Residue replacements in a nanobody directed at a PTS EIIB type-2 domain-containing protein

The target was a PTS EIIB type-2 domain-containing protein, represented by the sequence: MKIMAVCGSGLGSSFMMEMNIKKVLKAMDMTADVEHADLGSVTPDVADVFVMAKDIAYSANLPPEKVIIINNIIDLKEVEQKIRDYFNK

The starting nanobody, numbered sequentially along its chain, was: QVQLVESGGGLVQAGDSLRLSCAASGLTITPSNMGWFRQAPGREREFVASISSSGSTEYGTDSVKGRFAISRDNAKNTMYLQMNSLKPEDTAVYYCAAELRVREGVSRSYWGQGTQVTVSS

A model of the two together, with the target as the first chain:
Amino acid sequence: MKIMAVCGSGLGSSFMMEMNIKKVLKAMDMTADVEHADLGSVTPDVADVFVMAKDIAYSANLPPEKVIIINNIIDLKEVEQKIRDYFNK
Amino acid sequence: QVQLVESGGGLVQAGDSLRLSCAASGLTITPSNMGWFRQAPGREREFVASISSSGSTEYGTDSVKGRFAISRDNAKNTMYLQMNSLKPEDTAVYYCAAELRVREGVSRSYWGQGTQVTVSS
């Protein structure tokens, strides 16, 4: 399984978002490849699931069922809740 | 196997300088974007500085700007953080991070284990 963090700007946000996703997956005892990409590089076929901030999602042309929208990407509690909800449905 | 190793931390007095190094193995830093982060006890990790593969730099807070300077030496496969005029609030574990381009526009991040910097008043 491949999970893609989609980032808009700033190297700090990209590193932090990928780290937070990996922390949540480890807490869930779940194995996945986690990568990050800028918005201009993503198409629906490059990953199974896409994680992104709400403001970036407006510009993404991705199937909604593949997208997890995070309001605050540095809030580890929110990231965990949204990822758990996605995979437990 | 990608490995990032920080060094240069230690105990210093307020006003002192330190230079941190981040040596990479298993990845060539030349095409990579890299950064420094820090985490004080009981706080979340925060962005300190980043440097792109082309040498463009960003700094996380106004208190870091003008005191800290990020640089890279691609021949030595090493990134640096020069920290001047250190303050007690700079006390933290400092982490380096690097991204490896895995395909066009897509990267994977790697992190070091951290080096402690302690600034006494």
């Amino acid at each position: 399984m491949k999970i893609m963090a989609v980032c808009g700007s700033g190297l700090g946000s990209s590193f932090m978002m990928e780290m937070n996703i990996k922390k949540v997956l480890k807490a869930m005892d779940m194995t996945a490849d986690v990568e990050h990409a800028d918005l201009g590089s993503v198409t629906p076929d490059v990953a199974d699931v896409f994680v992104m901030a709400k403001d970036i999602a407006y510009s993404a042309n991705l199937p909604p069922e593949k997208v997890i929208i995070i309001n605050n990407i540095i809030d580890l509690k929110e990231v965990e809740q949204k990822i758990r909800d996605y995979f437990n449905k | 196997q990608v490995q990032l190793v920080e060094s240069g931390g230690g105990l210093v007095q307020a006003g002192d300088s330190l230079r941190l190094s981040c040596a990479a193995s298993g990845l060539t830093i030349t095409p990579s974007n890299m950064g420094w982060f820090r985490q004080a006890p009981g706080r979340e990790r925060e962005f300190v500085a980043s440097i792109s593969s082309s040498g463009s730099t960003e700094y996380g807070t106004d208190s870091v700007k003008g005191r800290f300077a990020i640089s890279r030496d691609n021949a030595k496969n090493t990134m640096y953080l020069q920290m001047n005029s250190l303050k007690p609030e700079d006390t933290a574990v400092y982490y380096c991070a690097a991204e490896l381009r895995v395909r066009e526009g897509v990267s994977r991040s790697y992190w070091g284990q951290g080096t402690q910097v302690t600034v006494s008043s």

All structures and outcomes were computed predictions, and nothing was measured in a laboratory.

The first candidate was Glu58Gln+Val106Phe. Binder Glu58, in CDR2, hydrogen-bonded to the backbone of target Leu11, while Val106, in CDR3, rested against target Met4, Glu35 and Ala37. With the pair introduced, predicted affinity fell, and the starting nanobody remained the working design. Gln58 lost the hydrogen bond, and the bulkier Phe106 left target Glu35 for Ser41 and Val46. Either change could have been responsible.

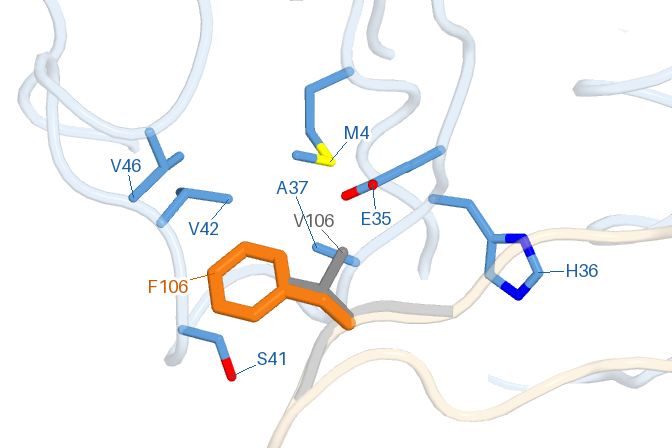
Val106Phe near target Met4, Glu35, Ala37 and Val46, with the old side chain gray, the new one orange and target residues blue. Throughout, dashed lines are the polar contacts of just the one model drawn; only those that persist from model to model count as bonds in the text.

Ser50Trp+Arg108Trp replaced a CDR2 serine lying against target Leu11 and a CDR3 arginine salt-bridged to target Glu35. Against the working design, the prediction was far worse. No reliable binding arrangement emerged, so crowding by the indoles and loss of the charge pair were only possible explanations.

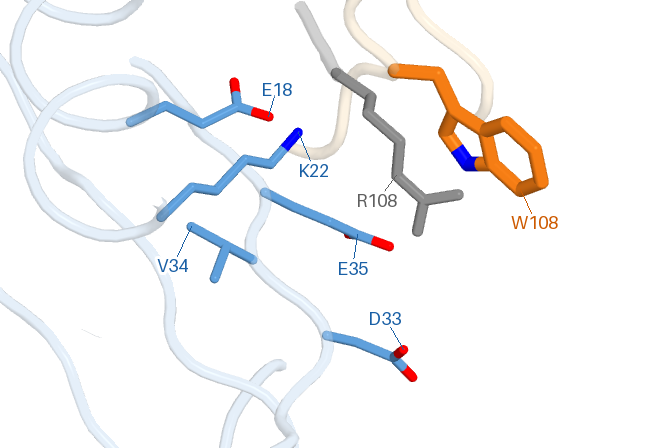
Arg108Trp near target Asp33, Val34 and Glu35.

In Ile51Ser+Ser107Leu, the original CDR2 isoleucine only grazed target Leu11, while the CDR3 serine lay against target His36, their backbones hydrogen-bonded. The variant was expected to bind less avidly than the working design. The contacts were unchanged and did not explain the decline.

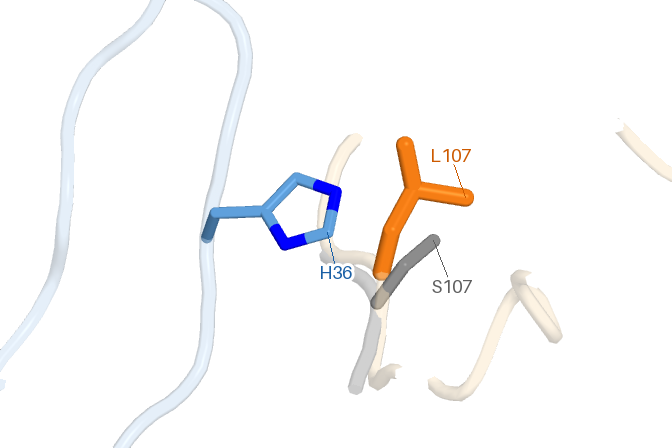
Ser107Leu beside target His36.

Ala98Pro+Val102Ile altered CDR3 residues in marginal contact with target Phe15 and Glu35, respectively. With these replacements, predicted affinity fell steeply. The binder could not be placed with confidence. Proline, which lacks a backbone amide hydrogen, may have disturbed the strand leading into CDR3.

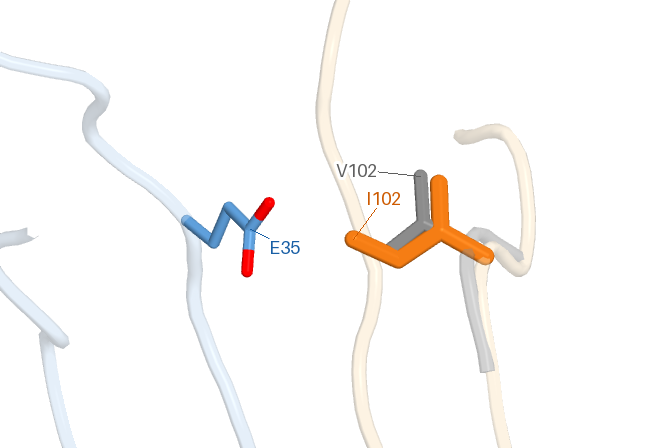
Val102Ile beside target Glu35.

Arg103Tyr+Gly105Asp changed the middle of CDR3. Binder Arg103 formed a salt bridge with target Glu35 and a hydrogen bond to the backbone of target Val46, although it sat near the target's like-charged Lys2. Gly105 skirted target His36 to Asp38 and Ser41. The candidate was computed to be far worse than the working design. Its geometry was uncertain, but losing the arginine's charge or the glycine's flexibility could have unsettled the loop.

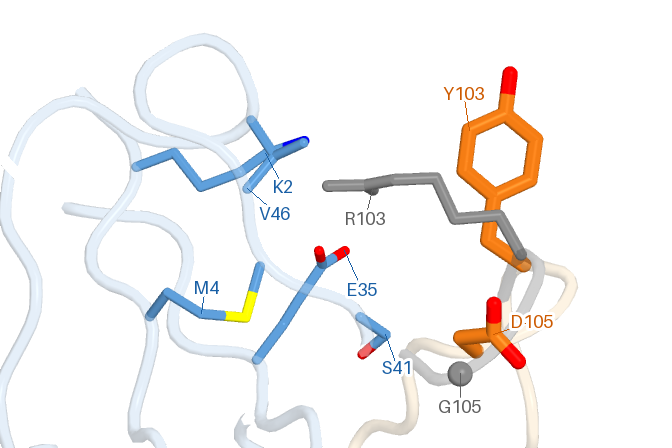
Arg103Tyr+Gly105Asp near target Lys2, Glu35, Ser41 and Val46.

Arg103Pro+Arg108Asn removed both binder arginines that paired with target Glu35. This variant was predicted to bind far less avidly than the working design. No dependable complex was obtained, plausibly because the acidic target strand had lost its positive partners, or because proline distorted the loop.

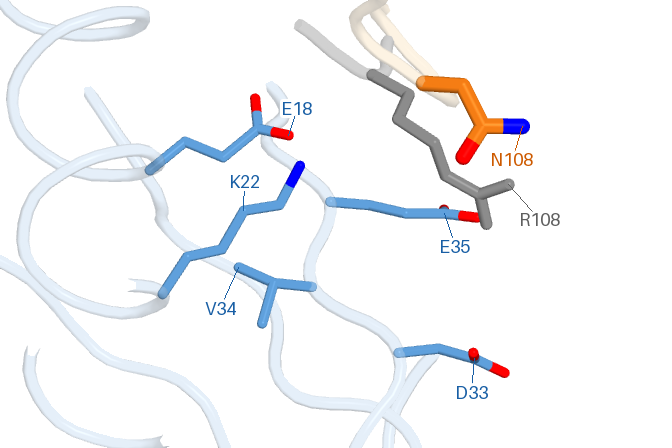
Arg108Asn near target Asp33, Val34 and Glu35.

Ser50Asn+Glu99Arg replaced the serine beside target Leu11 and a CDR3 glutamate that touched target Phe15 and hydrogen-bonded to target His36. With both introduced, predicted affinity held steady, and neither was retained. Asn50 still met Leu11. Arg99 stayed against both rings, hydrogen-bonded to target Ser14 and formed a salt bridge with target Glu18, apparently exchanging one polar arrangement for another of similar value.

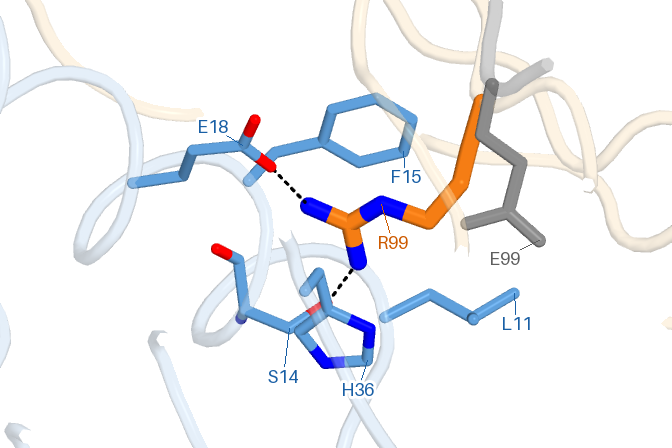
Glu99Arg among target Ser14, Phe15, Glu18 and His36.

Ser107His+Ser109Thr changed two CDR3 serines, the first paired with target His36, the second touching target Phe15 and hydrogen-bonded to target Glu18 and Lys22. The prediction was about equivalent to that for the working design, which was kept. His107 preserved the backbone pairing and Thr109 lost only the Lys22 bond, while binder Glu44 gained a salt bridge to target Lys23. Threonine's hydroxyl probably stood in for serine's.

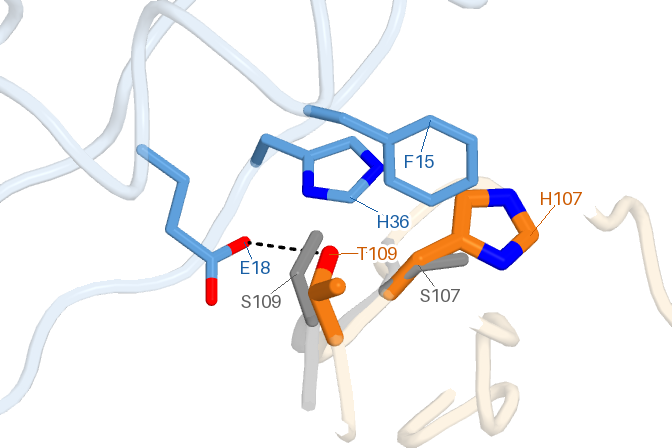
Ser107His+Ser109Thr near target Phe15, Glu18 and His36.

Glu99Tyr+Arg108His replaced the glutamate beside target Phe15 and His36 and an arginine paired with target Glu35. The variant was expected to bind about as well as the working design and was not adopted. Tyr99 additionally reached target Leu11 and Ser14, and His108 hydrogen-bonded to Glu35. These contacts may have offset the lost salt bridge and the looser engagement of binder Ser107 and Ser109.

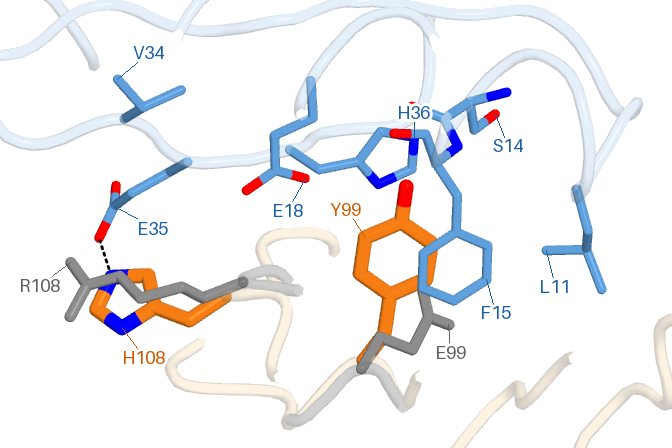
Glu99Tyr+Arg108His near target Ser14, Phe15, Glu35 and His36.

Val106Thr+Arg108Glu altered the valine against target Met4, Glu35 and Ala37, together with the same arginine. With this pair in place, modelled affinity fell. Thr106 kept the valine's contacts, but Glu108 brought a negative charge close to target Glu35, making repulsion a likely contributor.

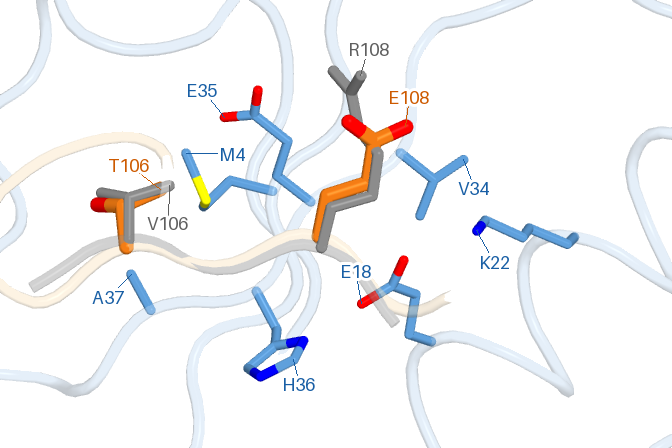
Val106Thr+Arg108Glu near target Met4, Glu35 and Ala37.

Val106Ile+Ser107Tyr changed that valine and the neighboring serine paired with target His36. The candidate was predicted to be better and became the working design. Ile106 kept target Met4 and Glu35 and reached Val46 instead of Ala37, while Tyr107 maintained the His36 contacts. Binder Arg103 lost its salt bridge. The larger side chains may have fitted this surface more closely, although their contributions were not separated.

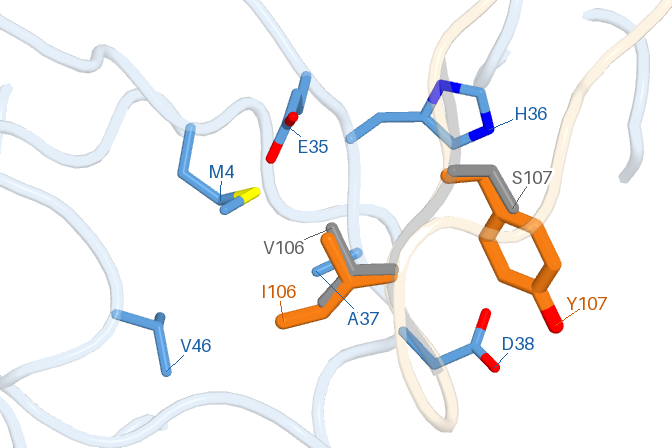
Val106Ile+Ser107Tyr near target Met4, Glu35, His36 and Val46.

Ala97Gly+Arg108Ile replaced a CDR3 alanine resting on target Phe15 and the arginine still paired with target Glu35. The variant was predicted to bind far less avidly than the working design. Both new residues scarcely reached the target. The losses apparently outweighed a restored salt bridge from binder Arg103 and a new hydrogen bond from Tyr107 to target Asp38.

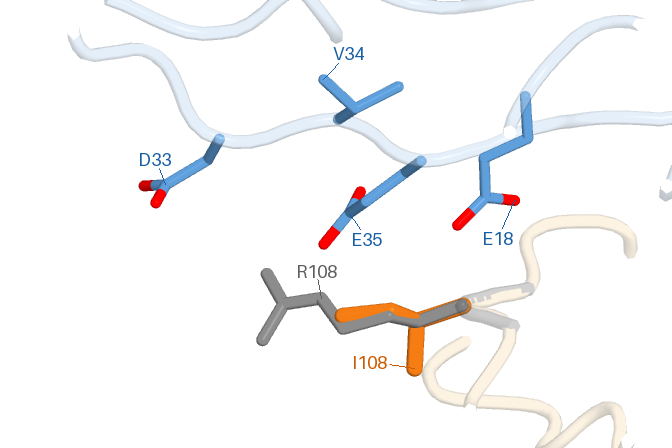
Arg108Ile near target Glu18, Val34 and Glu35.

In Val102Pro+Ser109His, the original valine now lay against target Glu35, while the serine touched target Phe15 and hydrogen-bonded to target Glu18 and His36. With the two introduced, predicted affinity dropped sharply. The complex was too uncertain to interpret, though a constrained loop or an oversized residue at 109 was conceivable.

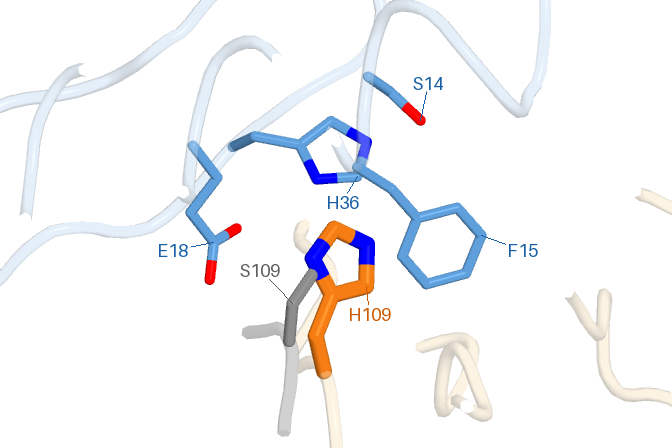
Ser109His among target Ser14, Phe15, Glu18 and His36.

Asn33Lys+Glu104Pro replaced a CDR1 asparagine touching target Leu11 and a CDR3 glutamate that only brushed target Ser41. The prediction improved on the working design, and both replacements were carried forward. Lys33 lay against target Phe15, Pro104 remained peripheral, and binder Glu58 took over from Ser50 against Leu11. Lysine's long hydrocarbon segment may have suited the aromatic ring, or proline may have steadied the loop.

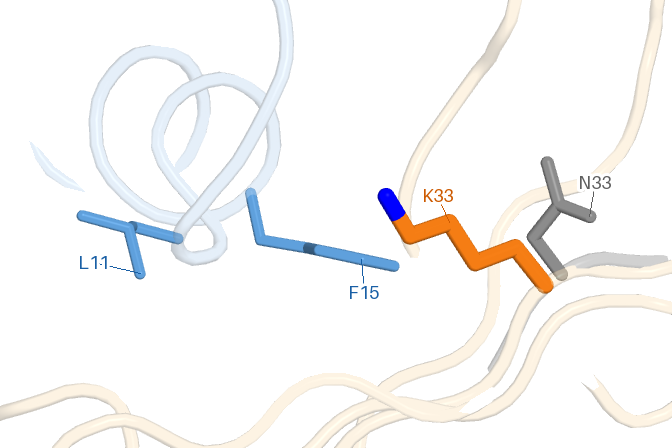
Asn33Lys near target Leu11 and Phe15.

Ile29Tyr+Gly35Ala changed two CDR1 residues that made no consistent target contact. The variant was expected to bind more avidly and became the working design. Ala35 now touched target Phe15, suggesting that its methyl group filled a small gap. Tyr29 still lacked a stable contact, but an indirect contribution could not be excluded.

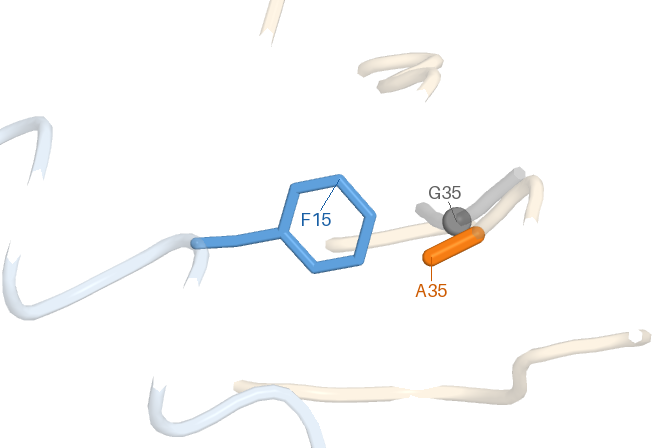
Gly35Ala beside target Phe15.

Ala97Leu+Gly105Pro replaced the CDR3 alanine against target Phe15 and a glycine whose backbone by then hydrogen-bonded to that of target Asp38. Relative to the working design, the computed result was far worse. No trustworthy arrangement was found. Leucine may have crowded Phe15, and proline may have prevented the backbone pairing.

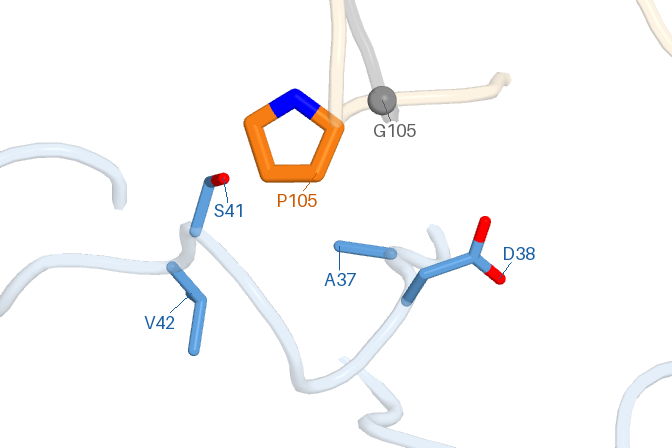
Gly105Pro near target Ala37, Asp38 and Ser41.

Tyr107Trp+Arg108Leu altered the tyrosine paired with target His36 and the arginine salt-bridged to target Glu35. With these introduced, predicted affinity fell below that of the working design. Trp107 kept its pairing and extended to target Ala37 and Asp38, but Leu108 made only glancing contacts. The lost salt bridge probably cost more than the larger ring supplied.

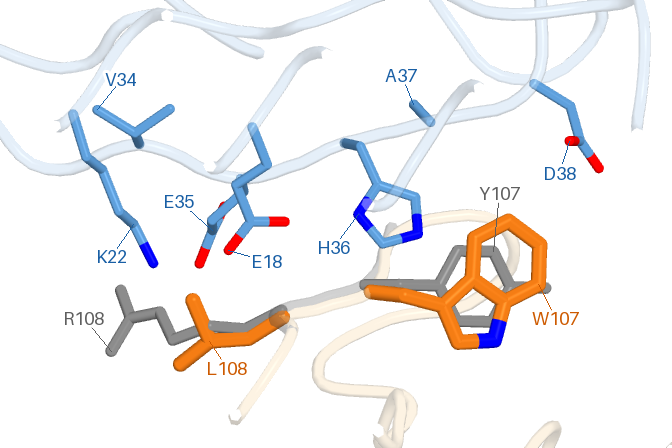
Tyr107Trp+Arg108Leu near target Glu35, His36, Ala37 and Asp38.

The best design overall carried Ile29Tyr+Asn33Lys+Gly35Ala+Glu104Pro+Val106Ile+Ser107Tyr. It had a confidently modelled interface and was predicted to bind far better than the starting nanobody. Its sequence was: QVQLVESGGGLVQAGDSLRLSCAASGLTYTPSKMAWFRQAPGREREFVASISSSGSTEYGTDSVKGRFAISRDNAKNTMYLQMNSLKPEDTAVYYCAAELRVRPGIYRSYWGQGTQVTVSS

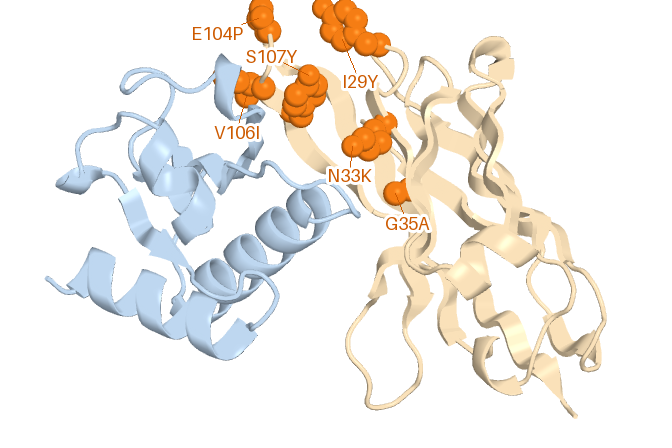
The whole final complex, with the target pale blue, the binder pale orange and side chains that differ from the start as orange spheres.

The predictions favored a binder that closely covered the target's hydrophobic helix and adjoining loop. Target Phe15 was surrounded by small alanines at binder positions 35 and 97, aromatic Phe37 and Trp111, and Lys33, Glu99 and Ser109. Binder Phe47 and Glu58 held target Leu11, while Arg45 and Trp111 covered target Met19. A small hydroxyl-bearing residue at 109 suited target Glu18, whereas position 99 tolerated several large side chains capable of hydrogen bonding.

Along the target strand, the predictions favored backbone pairing from binder Gly105 and Tyr107 to target Asp38 and His36, a branched aliphatic residue at 106 against target Met4 and Val46, and arginines at 103 and 108, both paired with target Glu35 in the best design. They disfavored candidates with acidic or hydrophobic residues at 108, loss of Arg103 or Gly105, a smaller or larger residue at 97, or proline at any CDR3 position tried except 104. Because every candidate combined two replacements, these preferences for individual positions remained inferences.